# Antibody Fv variants against exosporium protein C

The target is exosporium protein C from Bacillaceae, possibly a single domain of it.

Target sequence: MIASLSSNIPRTVLVGHQQAFNVCAVTSGDPDLPSRVVVTLEKPSQKDDFDLYINVGGEFIPIVFNDIGIFIFEEPVLNSCILSFITFNKAGKYLFNLDLVSDEGNIPLANLPIQVKAV

Starting Fv: VH: EVQLVQSGAEVKKPGESLKISCKGSGYISTLSFLGWVRQMPGKGLEWMGMILLLNLVKRYSPSFQGQVTISADKSITTAYLQWSSLKASDTAMYYCARAMLTKDGFVFGPWGQGTLVTVSS VL: DIVMTQTPLSSPVTLGQPASISCRSSQSLLYNDKNNALSWLQQRPGQPPRLLIYKASNRASGVPDRFSGSGAGTDFTLKISRVEAEDVGVYYCMQSRKMPLTFGGGTKVEIK

Structure prediction before any mutation:
């Protein structure tokens, strides 16, 4: 099975400005394989330095990282794109690691590191 | 079903380096942290840090940040604890333990059998 | 850091009698208005720690029902309804609400 994650978030964004972007998961394998996205913030201390929302079923839902800087997105994601919005409230470099994982056995399917500089 | 097997006991001198290991046998979910816990002779338990097998993200206790290095080779499901320069005060039993992240918090276990590290002149 | 305080330090108990161990945290361990991120571990002499209780009151697989956990927020209790010889060892509470993970100082249970 081959899967990929991609995103069109710019490498540099302005502090205080809401940035729209997509995260997409695509597979050449079984499109109905239950899966999820695990998002890891490299520096957990930055978890409150931005506001991140995703669109689920037409509703924008805030994404809140736990104290260790991890969020698990439990919705089905294969062959879909998730419209997202992020506003950085503090300048700096942010590294997000996105991991697409199958629900069965928690098998890693794809990885996407995202580095964003907020200026 | 899942077991953590640690490397054998070590006897070292101050100033020497050391790397000990903790290998998972059986299936371990990549949403698992492998963590390290120190128990000094006659003392309680101290969490040192942990590493997520999924993406190798590390989380250290402030007391151990900069004192040890935690790493992993996820291809063989093995975590490592490493000192660049041992001190006599590093004499302790070192346990590894799995902490699996779920939506309802951590699930702890299993624990490894322990690795005794003795540092003496 | 969340400080975990256990009492008593030592609990000598007659076989078949109950034991009660208290754990107090310096901050609330309530995670999502429902779950308390508090675990109880048992360490028998010469053995690694073993999980007894998670989320304050849930027994881990294979743990006898004579072990029970209770409490919420900052105050937690582990009870052994009828102490057996195999229950000798040191018991630790551990919090996983905030980094760094921290343990109580331990309570030694021994047969009198």
């Amino acid at each position: 099975m081959i899967a990929s994650l991609s995103s069109n978030i710019p490498r540099t964004v302005l502090v205080g400005h809401q940035q729209a972007f997509n995260v997409c998961a695509v597979t050449s394998g079984d499109p109905d394989l239950p899966s999820r996205v695990v998002v890891t913030l490299e520096k957990p201390s930055q978890k409150d330095d931005f506001d991140l929302y995703i669109n689920v079923g037409g509703e924008f839902i805030p994404i809140v990282f736990n104290d260790i800087g991890i969020f698990i997105f439990e919705e089905p994601v294969l062959n879909s794109c998730i419209l997202s919005f992020i506003t950085f409230n503090k300048a700096g470099k942010y590294l997000f690691n996105l991991d697409l994982v199958s629900d069965e056995g928690n098998i890693p399917l794809a990885n996407l590191p995202i580095q964003v500089k907020a200026v | 079903e899942v077991q953590l097997v640690q490397s054998g006991a070590e006897v070292k001198k101050p100033g020497e380096s050391l790397k000990i290991s903790c290998k998972g046998s059986g299936y371990i979910s990549t949403l698992s942290f492998l963590g390290w816990v120190r128990q000094m002779p006659g003392k309680g338990l101290e969490w040192m840090g942990m590493i997520l097998l999924l993406n190798l993200v590390k989380r250290y206790s402030p007391s151990f940040q900069g004192q040890v290095t935690i790493s992993a080779d996820k291809s063989i499901t093995t975590a490592y604890l490493q000192w660049s320069s041992l001190k006599a005060s590093d004499t302790a039993m070192y346990y590894c333990a799995r902490a699996m992240l779920t939506k309802d918090g951590f699930v702890f276990g299993p624990w490894g059998q322990g690795t005794l590290v003795t540092v003496s002149s | 850091d969340i400080v975990m305080t256990q009492t008593p330090l030592s609990s000598p108990v007659t076989l078949g009698q109950p034991a009660s161990i208290s754990c107090r945290s310096s901050q609330s361990l309530l995670y999502n208005d429902k779950n308390n991120a508090l675990s109880w571990l048992q360490q028998r002499p010469g053995q690694p720690p073993r999980l007894l209780i998670y989320k304050a009151s849930n027994r881990a697989s294979g743990v006898p029902d004579r072990f029970s956990g209770s409490g919420a927020g900052t105050d937690f209790t582990l009870k052994i309804s009828r102490v057996e010889a195999e229950d000798v060892g040191v018991y630790y509470c551990m919090q996983s609400r905030k980094m760094p993970l921290t343990f109580g100082g331990g309570t030694k249970v021994e047969i009198k």

The site spans several strands and neighbouring loops. The target presents hydrophobic side chains at Val38, Ile68, Ile70, Ile72 and Val101, polar ones at Thr40 and Asp99, and a loop carrying Asn106 and Pro108.

HC and LC mark the binder's heavy and light chains, each numbered sequentially. All structures and binding changes here are computed predictions, with nothing measured at the bench. Each design is built from and compared with the incumbent, the best design so far, initially the starting Fv.

## 1. HC p.Asn55Leu

HC Asn55, in CDR-H2, hydrogen-bonds to target Thr40 and Asp99. With leucine, the modelled interaction gets far weaker, and no reliable pose emerges. Leucine is similar in size but lacks the amide, so losing those bonds is the likely cause.

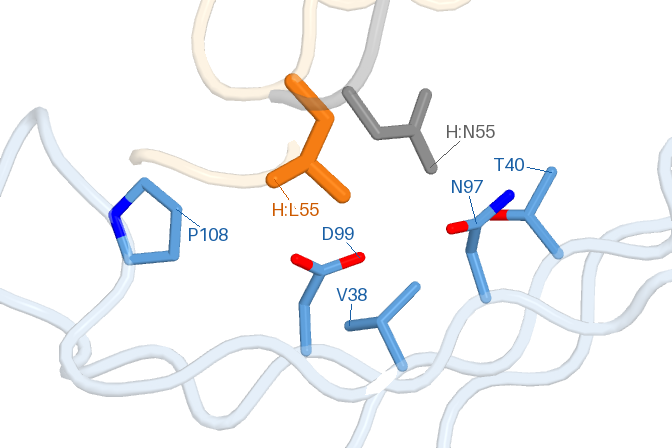
HC p.Asn55Leu near target Thr40 and Asp99, with the old side chain gray, the new one orange and target residues blue. In every panel, a dashed line is a polar contact in that particular model; the text goes by what most predictions agree on, which may be fewer bonds.

## 2. HC p.Asn55Asp

Aspartate keeps the shape of the asparagine that bonds to target Thr40 and Asp99 but adds a charge. It is expected to hurt badly, and the binder's placement becomes uncertain. The carboxylate probably repels target Asp99 and cannot donate a hydrogen bond to it.

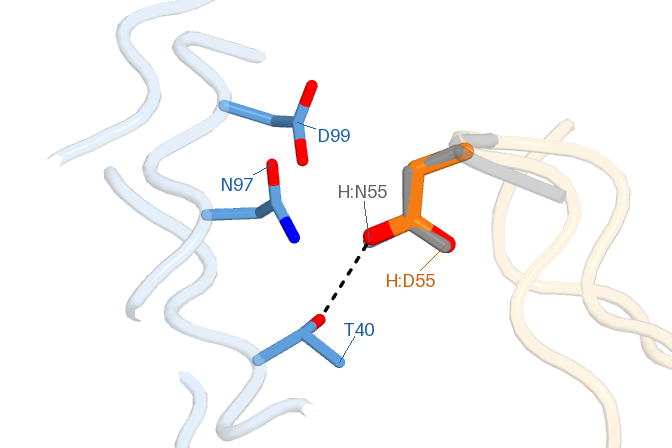
HC p.Asn55Asp beside target Thr40, Asn97 and Asp99.

## 3. HC p.Leu31Arg, HC p.Leu54Phe and LC p.Arg97His

HC Leu31 rests against target Val38 and Asn106, HC Leu54 meets target Val38, Asp99 and Val101, and LC Arg97 forms a salt bridge with target Asp67. Together the mutations greatly weaken the modelled interaction, leaving no trustworthy pose. Buried charge, crowding or a lost salt bridge could each contribute, and none can be singled out.

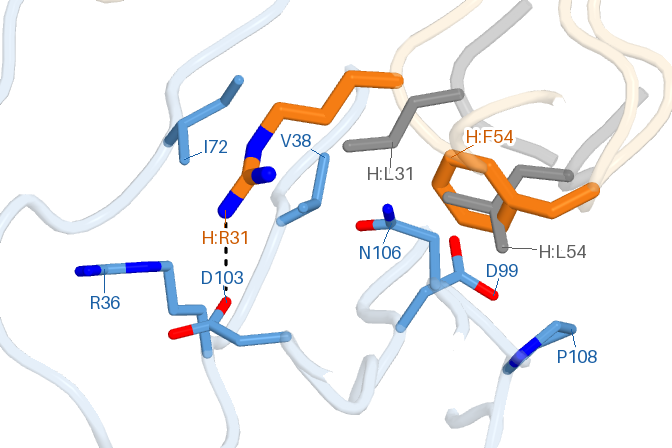
HC p.Leu31Arg and HC p.Leu54Phe near target Arg36, Val38, Asp99 and Asn106.

## 4. HC p.Phe33Tyr

HC Phe33, in CDR-H1, lies against target Ile68 and Ile70. Adding a hydroxyl is expected to hurt severely. The complex cannot be modelled with confidence, but this hydrophobic spot may offer the hydroxyl neither room nor a partner.

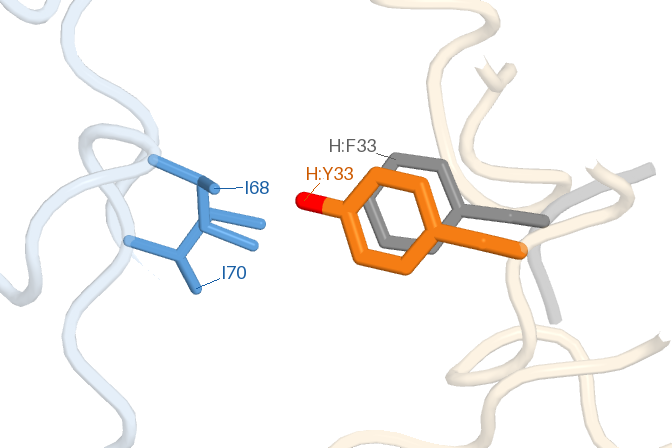
HC p.Phe33Tyr with target Ile68 and Ile70.

## 5. HC p.Phe33Val

Valine replaces the same ring over target Ile68 and Ile70. The modelled interaction gets weaker, with no dependable pose. Valine is nonpolar but probably too short to cover both isoleucines.

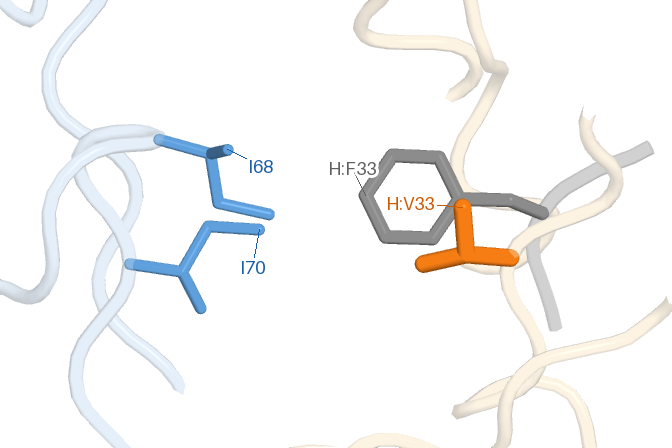
HC p.Phe33Val with target Ile68 and Ile70.

## 6. HC p.Ser29Thr

HC Ser29, in CDR-H1, sits against target Asn106 and hydrogen-bonds to it. Threonine is expected to hurt, and its contacts cannot be assigned reliably. The hydroxyl survives, so the added methyl may disturb a close fit.

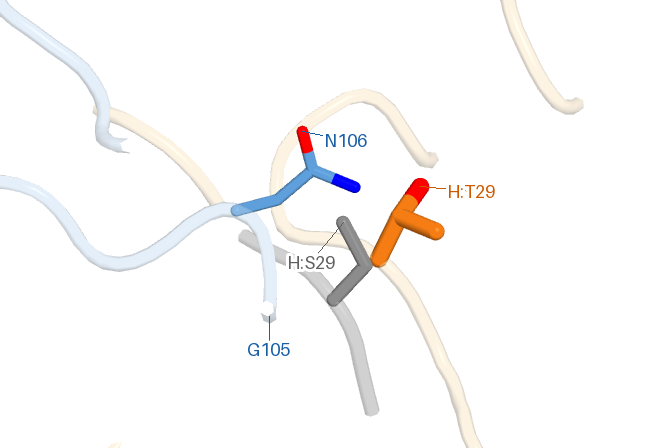
HC p.Ser29Thr beside target Gly105 and Asn106.

## 7. HC p.Leu52His

HC Leu52, in CDR-H2, only grazes target Thr40 and Ile70. Histidine makes the modelled interaction much weaker and leaves the pose unresolved. Such light contacts do not explain the loss, though leucine may help shape its own loop.

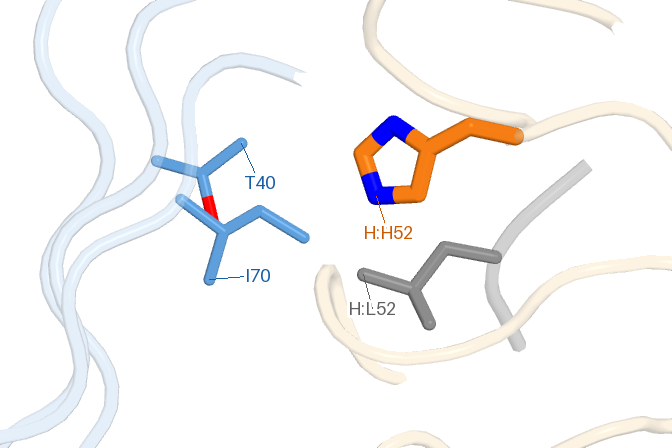
HC p.Leu52His near target Thr40 and Ile70.

## 8. HC p.Phe106Leu

HC Phe106, in CDR-H3, contacts target Ile68. With leucine the modelled interaction gets stronger, and this design becomes the incumbent. Leucine keeps the contact, while LC Lys98 now meets target Asp67. The smaller side chain may let the light chain settle closer.

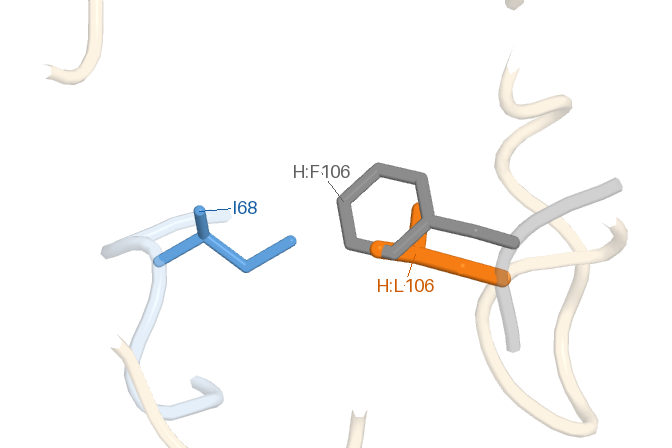
HC p.Phe106Leu beside target Ile68.

## 9. HC p.Lys103Leu

HC Lys103, also in CDR-H3, brushes target Glu74. Leucine leaves the modelled interaction essentially unchanged, so the incumbent keeps lysine. The new side chain lies against target Ile72 and Glu74, and that packing may merely offset a lost charge attraction.

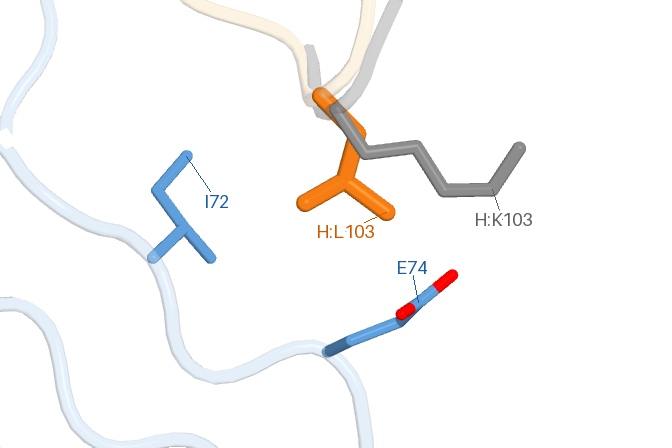
HC p.Lys103Leu with target Ile72 and Glu74.

## 10. HC p.Val57Glu

HC Val57, in CDR-H2, rests on target Thr40. Glutamate is expected to hurt and is not kept. It hydrogen-bonds to target Thr40 and Asn97, but HC Arg59 loses its packing against target Ile68. The new bonds probably fail to repay that loss and the cost of stripping water from a carboxylate.

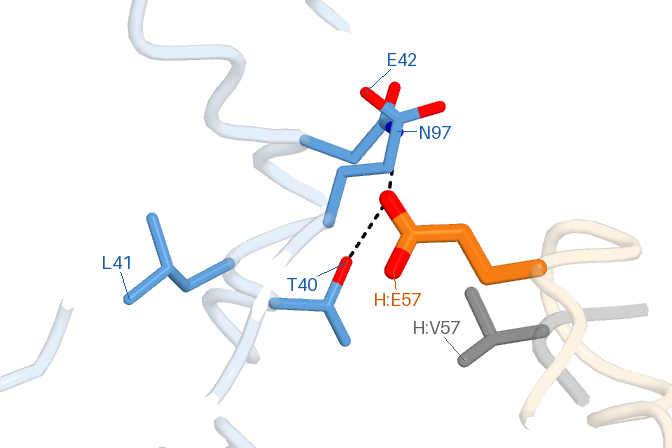
HC p.Val57Glu near target Thr40, Glu42 and Asn97.

## 11. HC p.Thr30Val

In the incumbent, HC Thr30 of CDR-H1 touches target Pro108. Valine is expected to help and is carried forward. It contacts both Asn106 and Pro108 on the target, suggesting that a methyl fits against this loop better than a hydroxyl does.

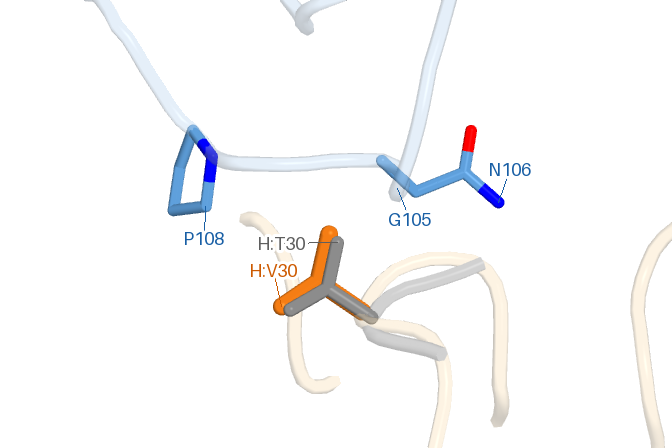
HC p.Thr30Val beside target Asn106 and Pro108.

## 12. LC p.Asn36Asp, LC p.Ala37Leu and LC p.Leu101Tyr

LC Asn36 and Ala37 in CDR-L1, and LC Leu101 in CDR-L3, make no consistent target contact. The modelled interaction gets stronger, and all three mutations enter the incumbent. LC Asp36 and Leu37 still lack stable contacts, LC Tyr101 skims target Ile68, and HC Leu106 loses its contact with that residue. The contacts do not explain the gain, which belongs to the set as a whole.

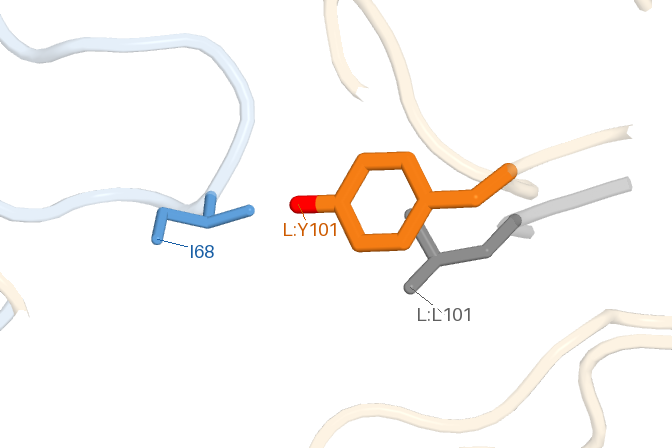
LC p.Leu101Tyr near target Ile68.

## 13. HC p.Arg59Asp

HC Arg59, in CDR-H2, hydrogen-bonds to the target backbone at Leu41, Glu42 and Ile68 and leans on target Pro44. Aspartate sharply weakens the modelled interaction and is dropped. No convincing pose remains, plausibly because a short acid cannot replace arginine's reach or its donors for backbone carbonyls.

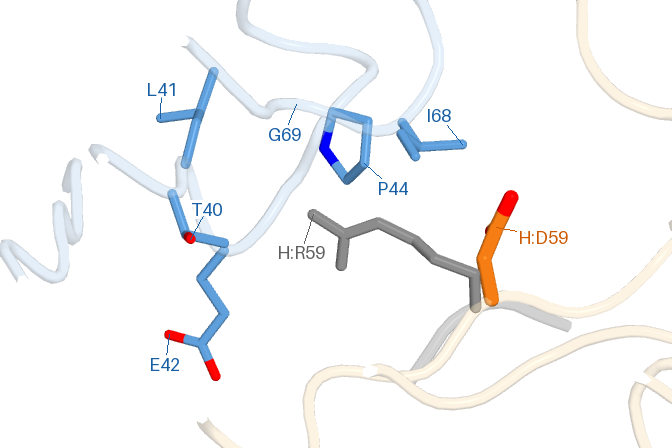
HC p.Arg59Asp among target Leu41, Glu42, Pro44 and Ile68.

## 14. HC p.Leu54Val

HC Leu54, in CDR-H2, contacts target Val38, Asp99 and Val101. Shortening it to valine strengthens the modelled interaction, giving a new incumbent. Valine touches only target Asp99, but HC Leu31 gains packing against target Val101, and HC Ser29 against target Asn106. Less bulk here may allow CDR-H1 to seat more closely.

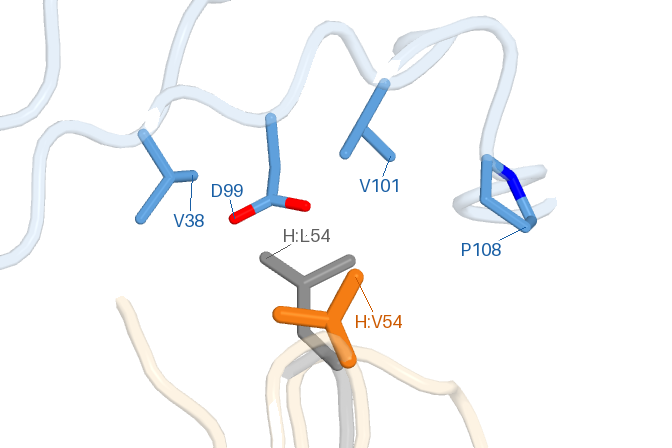
HC p.Leu54Val with target Val38, Asp99 and Val101.

## 15. HC p.Val30Tyr

HC Val30 sits against target Pro108 in the incumbent. Tyrosine is expected to hurt, so valine stays. The ring reaches both Asn106 and Pro108 on the target, so lost contact is not the explanation. A compact nonpolar group may simply fit this loop better.

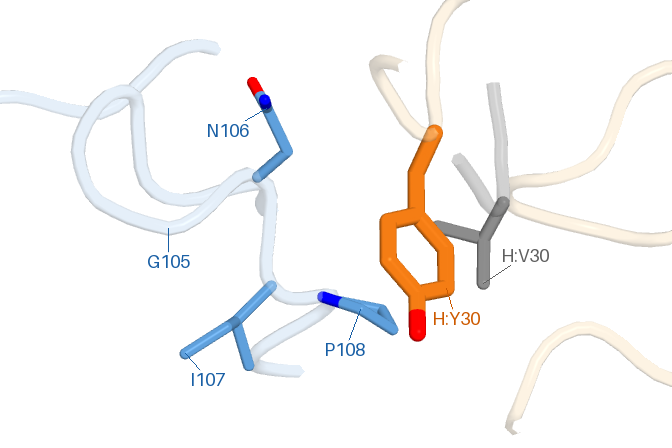
HC p.Val30Tyr beside target Asn106, Ile107 and Pro108.

## 16. LC p.Tyr101Ile

LC Tyr101 makes only glancing contact with target Ile68. With isoleucine the modelled interaction gets far weaker, and the incumbent stands. Isoleucine has no lasting target contact. HC Leu106 regains target Ile68, while HC Leu31 loses target Val101. Tyrosine therefore appears to matter, perhaps by positioning the two chains, although this does not show that it alone drives the gain in design 12.

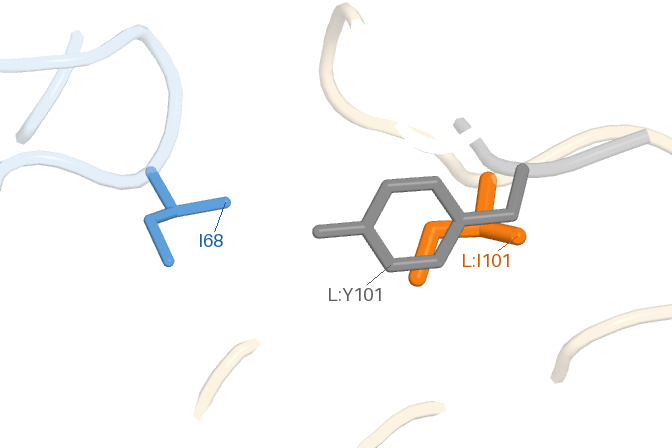
LC p.Tyr101Ile near target Ile68.

## The best design and what the predictions favor

Design 14 ranks highest, with a modelled interaction far stronger than that of the starting Fv and a confidently predicted interface. It carries p.Thr30Val, p.Leu54Val and p.Phe106Leu on HC, and p.Asn36Asp, p.Ala37Leu and p.Leu101Tyr on LC.

Final Fv: VH: EVQLVQSGAEVKKPGESLKISCKGSGYISVLSFLGWVRQMPGKGLEWMGMILLVNLVKRYSPSFQGQVTISADKSITTAYLQWSSLKASDTAMYYCARAMLTKDGLVFGPWGQGTLVTVSS VL: DIVMTQTPLSSPVTLGQPASISCRSSQSLLYNDKNDLLSWLQQRPGQPPRLLIYKASNRASGVPDRFSGSGAGTDFTLKISRVEAEDVGVYYCMQSRKMPYTFGGGTKVEIK

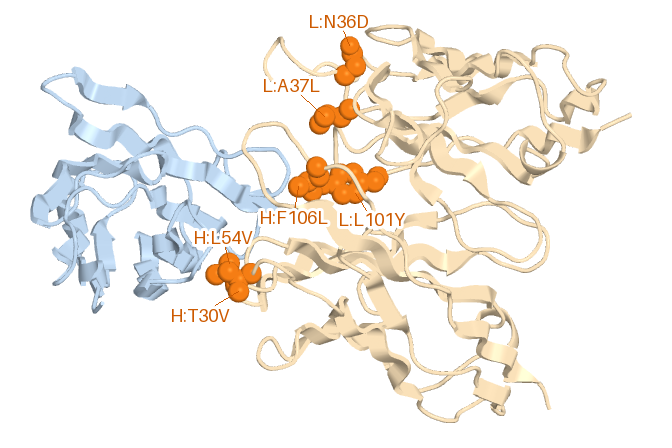
The final complex, with the target pale blue, the binder pale orange and side chains that differ from the start as orange spheres.

The predictions favor a mostly heavy-chain interface that combines hydrophobic cover with well-placed hydrogen bonds. HC Phe33 covers target Ile68 and Ile70, HC Met50 and LC Met99 join it at Ile68, and HC Leu101 spans target Val38, Ile70 and Ile72. The polar anchors are a neutral amide at HC 55 for target Thr40 and Asp99, arginine at HC 59 for the target backbone, and serine at HC 29 for target Asn106.

Around these, modest nonpolar side chains are preferred: valine at HC 30, 54 and 57, and leucine at HC 106. HC Leu52 and LC Tyr101 are also favored, despite their slight contact with the target.

The predictions disfavor acids at HC 55, 57 and 59, loss of the amide at HC 55, a hydroxyl or a much shorter side chain at HC 33, and extra bulk at HC 29 or 30. New contacts alone are a poor guide, since designs 9, 10 and 15 all add some without improving predicted binding.